# Recognition of a streptococcal DUF3284 protein by a helical minibinder

The target was a DUF3284 domain-containing protein from Streptococcus, and the binder a three-helix protein of 70 residues.

Target sequence: MEVIVSKTTHLSPETLFAVLKKSLKEDYIANTQQNLADSDVKEGLTFVKNYGKNHQNSVRVLVSSFVENHRYEALFSSNRGSQVILYELTSLGDGKTMLRLKQETIPASFVQNLNDYLMSFLFKKSLKRQLSAQLTALINAAS

Starting binder: SKEEQLEELAELMVEVLSNPGLSEEEIEKLLSKVYKTIKELYGEEVAEKVIDMFWFVSDVGEINRETLNQ

The site combined helices and strands. Binder helix 1 lay along the target helix bearing F121, L122, F123, K125 and R129, while binder helix 3 ran from this surface across the strands bearing Y51 and Q83. All structures and outcomes here were computed, and none was measured. Each mutant was made from, and compared with, the best design so far, called the incumbent.

## 1. A10S and T67F

A10S with T67F was predicted to be helpful, and the mutant became the incumbent. Near the end of helix 3, T67 had only grazed the target, whereas F67 nestled against target L20, S23, L24 and Y72, plausibly covering exposed hydrophobic surface. In helix 1, S10 traded nonpolar contacts for a hydrogen bond to the backbone of target F121. Neither mutation was tested alone.

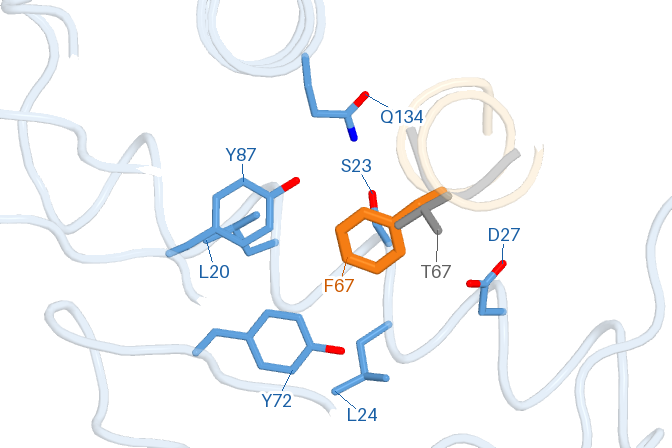
T67F near target L20, S23, L24 and Y72, with the old side chain gray, the new one orange and target residues blue. The close-ups each come from a single predicted structure, whose polar contacts are dashed; some don't hold up in repeat predictions, and the text doesn't count them.

## 2. E11A and L68A

The modelled interaction got weaker with E11A and L68A. In helix 1, A11 lost the salt bridge to target K125. In helix 3, A68 still touched target Q134 but no longer reached A137 or L138, probably leaving nonpolar surface uncovered.

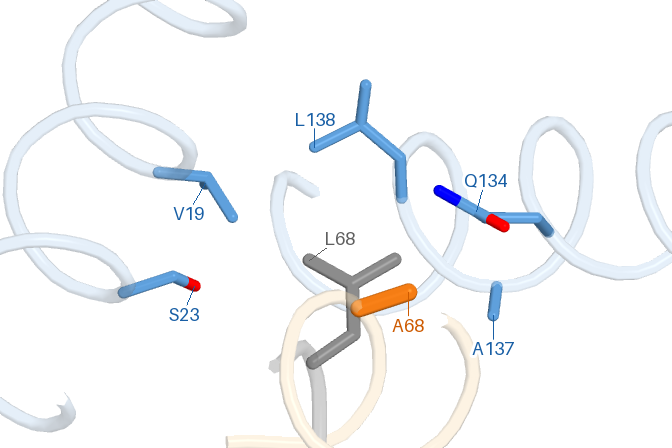
L68A beside target Q134, A137 and L138.

## 3. S10A, K49R and V60Q

Combining S10A, K49R and V60Q gave a design superior by the score, and all were carried forward. In helix 3, valine 60 had met only target Q83, while the longer glutamine also reached F76 and I85. Binder residue 49 remained marginal, and the restored A10 leaned on target F121, so the serine's hydrogen bond appeared dispensable.

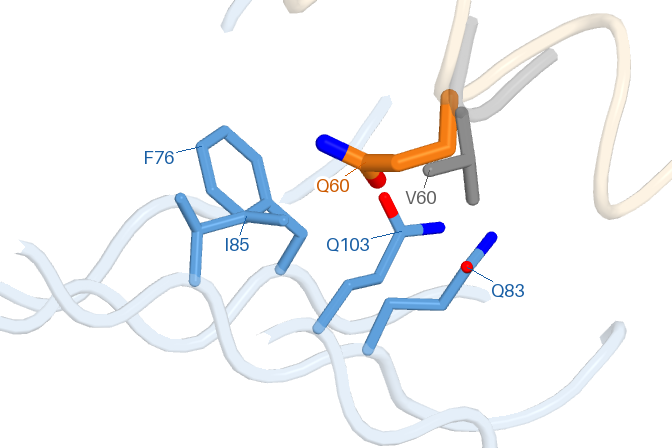
V60Q among target F76, Q83 and I85.

## 4. E7I and I38Y

E7I with I38Y was predicted to be very harmful. I7 lost contact with target F121. In helix 2, I38 had skimmed target L118 and L122, whereas tyrosine met M119. Binder L6 and E11 also lost contacts, suggesting that helix 1 had been displaced.

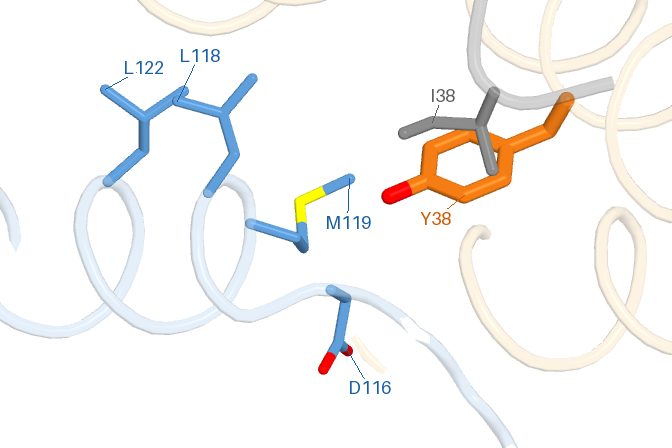
I38Y near target L118, M119 and L122.

## 5. N64I and F67L

The mutant carrying N64I and F67L, both in helix 3, was expected to be a weaker binder. Isoleucine could not reproduce the asparagine's hydrogen bond to target Q103. Leucine retained target S23 but lost L20, L24 and Y72, apparently lacking the ring's reach.

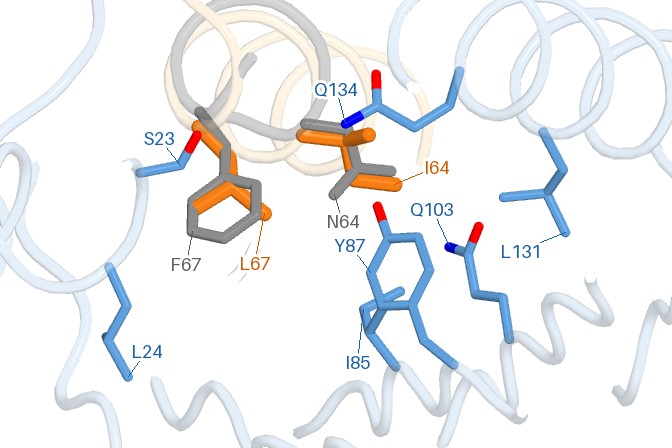
F67L and N64I with target S23, L24, Q103 and Q134.

## 6. L17Y, E45Q and F56S

L17Y, E45Q and F56S made binding less likely, by the model. In helix 1, Y17 lost the leucine's contacts with target F123, S126 and Q130. In helix 3, S56 hydrogen-bonded to target Q83 but gave up the ring's broad contact with R80, G81, S82 and T105. Binder residue 45 had contributed little, so lost packing seemed the likelier cause.

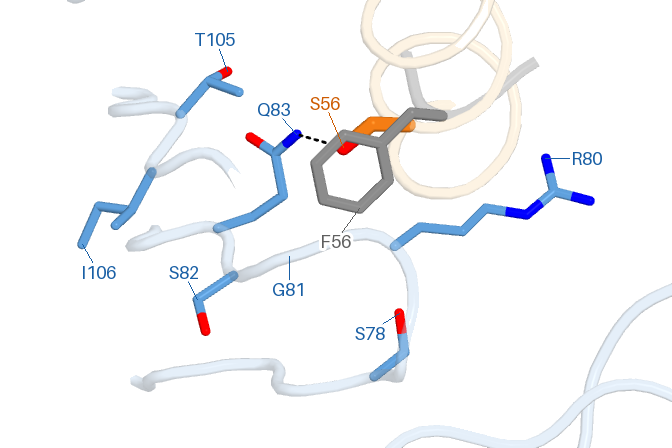
F56S beside target R80, G81, S82, Q83 and T105.

## 7. W55E and F56L

W55E with F56L was predicted to be harmless, though no improvement, and the incumbent stayed. In helix 3, E55 replaced a backbone hydrogen bond to target R80 with a salt bridge. L56 lay against target R80, T105 and P107, suggesting that leucine could do much of the ring's work, at least alongside E55.

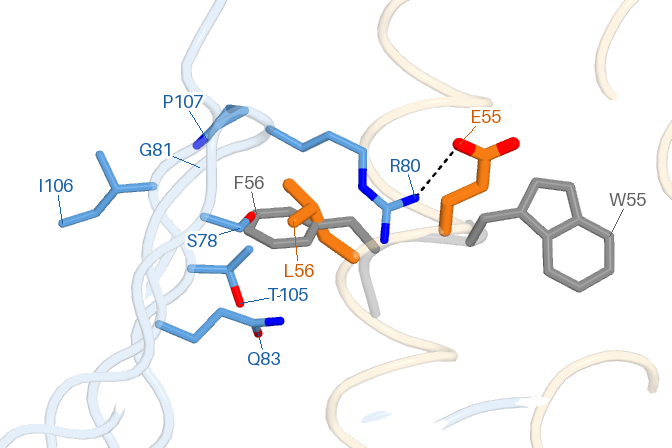
F56L and W55E near target R80, T105 and P107.

## 8. A10Q and E11R

A10Q and E11R left the modelled interaction about the same and were not retained. Q10 stayed against target F121 and added a hydrogen bond to its backbone, while R11 lost the salt bridge to target K125. Either these helix 1 changes offset each other or neither mattered much.

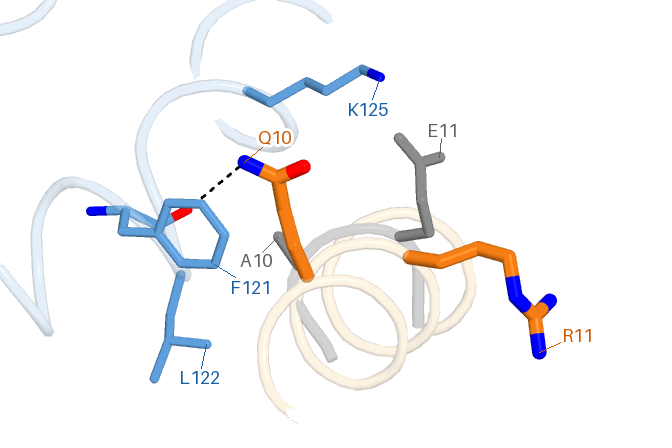
A10Q and E11R facing target F121, L122 and K125.

## 9. A10M, V14E and V50K

With A10M, V14E and V50K, the design was far inferior by the score. In helix 3, V50 had sat against target M119, L122 and F123. Lysine lost the latter pair, and its charge probably suited this oily patch poorly. In helix 1, M10 shifted from target F121 to L122, and E14 exchanged close packing for a salt bridge with target R129.

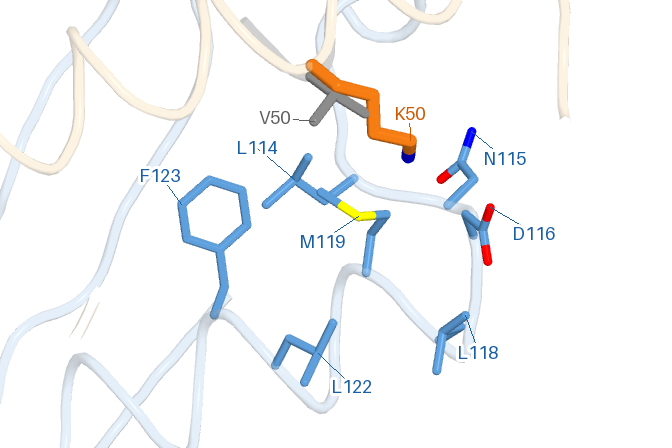
V50K near target D116, M119, L122 and F123.

## 10. E7D and I38W

The modelled interaction got much weaker with E7D and I38W. The shorter D7 scarcely reached target F121. W38 gained contact with target L118 and L122, but binder V50 lost target F123. Bulk in helix 2 may have disturbed neighbouring packing, although both aromatic replacements at position 38 came with a mutation at position 7.

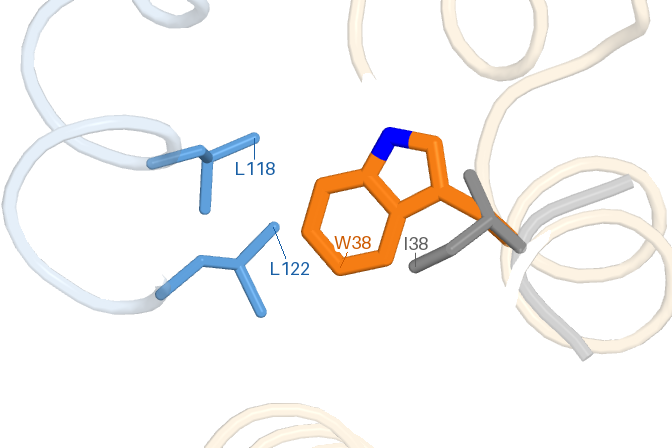
I38W against target L118 and L122.

## 11. A10Y and N64T

A10Y with N64T was expected to give a much weaker binder. Y10 hydrogen-bonded to target K125, while binder E11 and V14 lost their contacts with that lysine, as though crowded out. T64, like isoleucine earlier, lacked the hydrogen bond to target Q103.

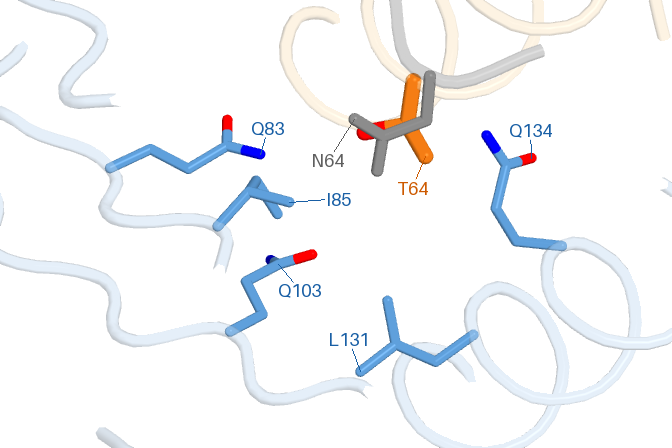
N64T near target Q83, Q103 and Q134.

## 12. V14A and L22A

V14A and L22A made binding more likely, by the model, and this mutant became the incumbent. A14 kept the valine's contacts with target K125, S126 and R129 and added a backbone hydrogen bond to S126. Salt bridges formed from binder E7 to target K125 and from binder E11 to target R129, perhaps because helix 1 sat closer. Binder loop residue 22 made no lasting contact in either form, but an indirect effect remained possible.

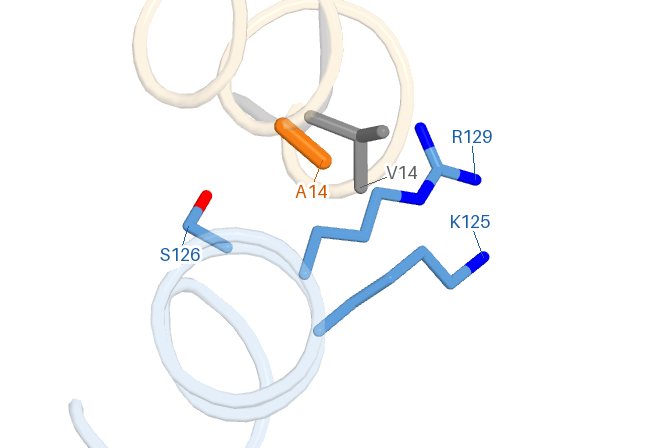
V14A against target K125, S126 and R129.

## 13. E24K, V50G and F56Y

Together, E24K, V50G and F56Y were predicted to be strongly harmful. Glycine, a poor helix former, largely vacated the hydrophobic patch that V50 had covered. Y56 added hydrogen bonds to the backbone of target R80 and G81, evidently without rescuing the mutant. In helix 2, K24 lost a faint contact with target K53.

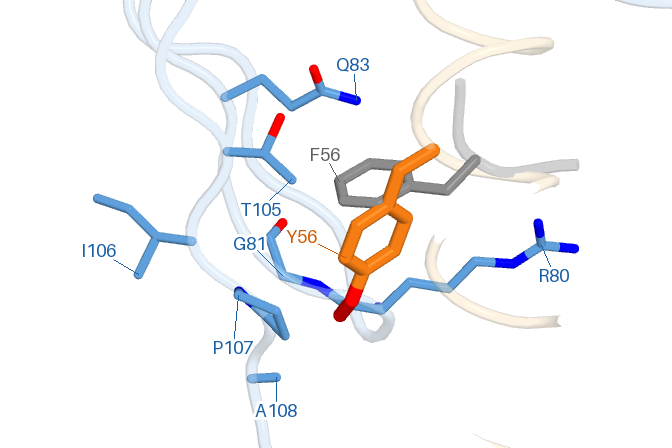
F56Y beside target R80, G81, T105 and P107.

## 14. A10L and V57W

A10L with V57W was far less likely to bind, by the model. In helix 3, W57 kept target F123 and L127 and reached M1 and T105. L10 moved from target L122 to L118 and M119, while binder L6 lost L118, F121 and L122. The larger side chains may have pushed helix 1 out of place.

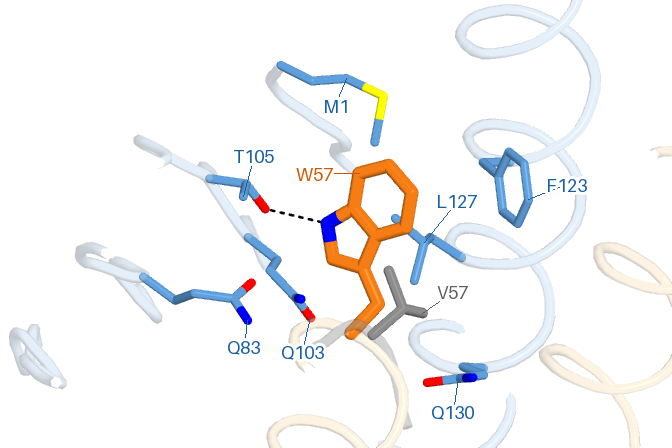
V57W among target M1, T105, F123 and L127.

## 15. L12Q, R49K and Q60V

The predicted effect of L12Q, R49K and Q60V was roughly neutral, so the incumbent stood. Residue 12 of helix 1 stayed clear of the target. K49 lost the arginine's contact with target V111, and V60 lost the glutamine's hydrogen bonds to target Q103 and T105. These reversions cost little, leaving the gain in mutant 3 without a clear explanation.

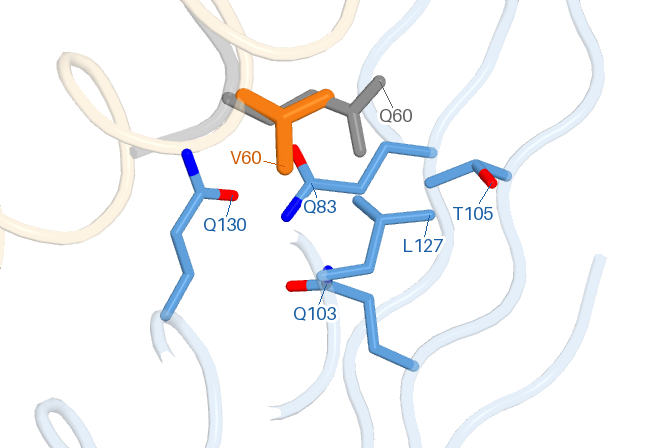
Q60V near target Q83, Q103 and T105.

## 16. E15F, Y42F and L68S

The modelled interaction weakened sharply with E15F, Y42F and L68S. In helix 1, F15 forfeited a salt bridge to target R129, while F42 in helix 2 still met target L118. S68 lost target Q134, A137 and L138, which, with L68A, suggested a need for a sizeable nonpolar side chain there.

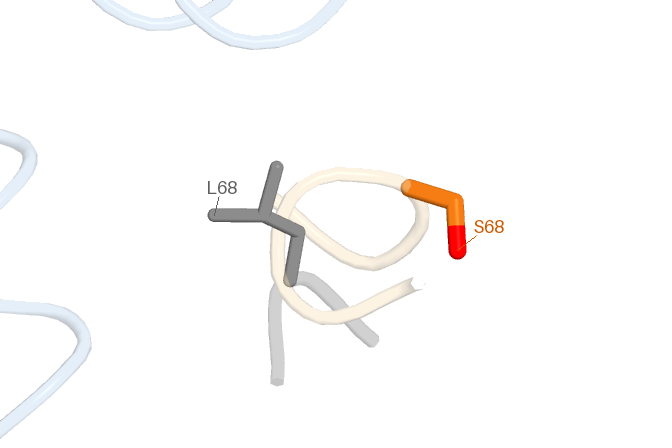
L68S, with the old binder laid onto the new pose and no target residue close enough to be drawn.

## 17. W55Q and D59L

W55Q with D59L was inferior by the score. In helix 3, D59 had hydrogen-bonded to target Y51 and paired with R80. Leucine kept only nonpolar contact with Y51, and the backbone hydrogen bond from Q55 to R80 apparently did not compensate.

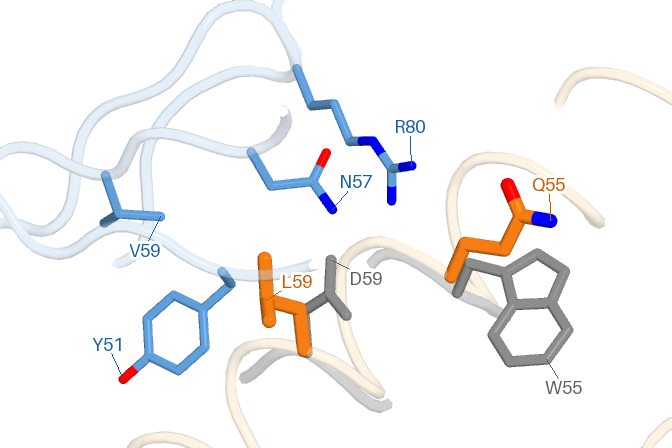
D59L and W55Q beside target Y51 and R80.

## 18. S18Q and F54V

S18Q and F54V were predicted to be harmful. Residue 18 of helix 1 still touched target R129, and residue 54 of helix 3 still touched target F123, so their own contacts did not explain the result. Elsewhere, binder E7 and A14 lost polar links to the target, hinting at a shift of helix 1.

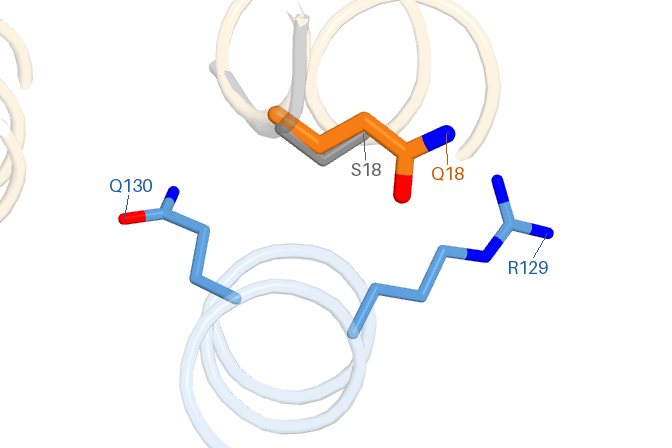
S18Q near target R129 and Q130.

## The final design and what the target wants

Mutant 12 was the best overall. It differed from the start by V14A, L22A, K49R, V60Q and F67 in place of threonine, and was expected to be a much stronger binder, with a confidently modelled interface.

Final binder: SKEEQLEELAELMAEVLSNPGASEEEIEKLLSKVYKTIKELYGEEVAERVIDMFWFVSDQGEINREFLNQ

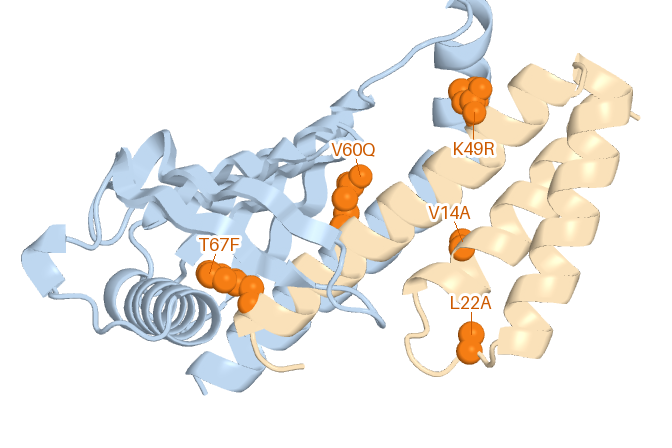
The final complex, with the target pale blue, the binder pale orange and side chains that differ from the start as orange spheres.

Because mutations came in groups, individual preferences remained inferences. The predictions favored nonpolar binder residues L6, M13, L17, V50, M53, F54 and V57 over the target surface from L118 to L127. They also favored phenylalanine or leucine at binder position 56, F67 against target L20, L24 and Y72, and L68 against target A137 and L138.

Among polar contacts, the predictions favored binder D59 beside target Y51 and R80, binder N64 beside target Q103, and helix 1 glutamates facing target K125 and R129, although E11 seemed replaceable. Alanine suited binder positions 10 and 14, while position 60 accepted glutamine or valine. The changes to avoid, by the model, were large hydrophobic residues at binder position 10, aromatics at 38 or 57, lysine or glycine at 50, and small side chains at 56 or 68.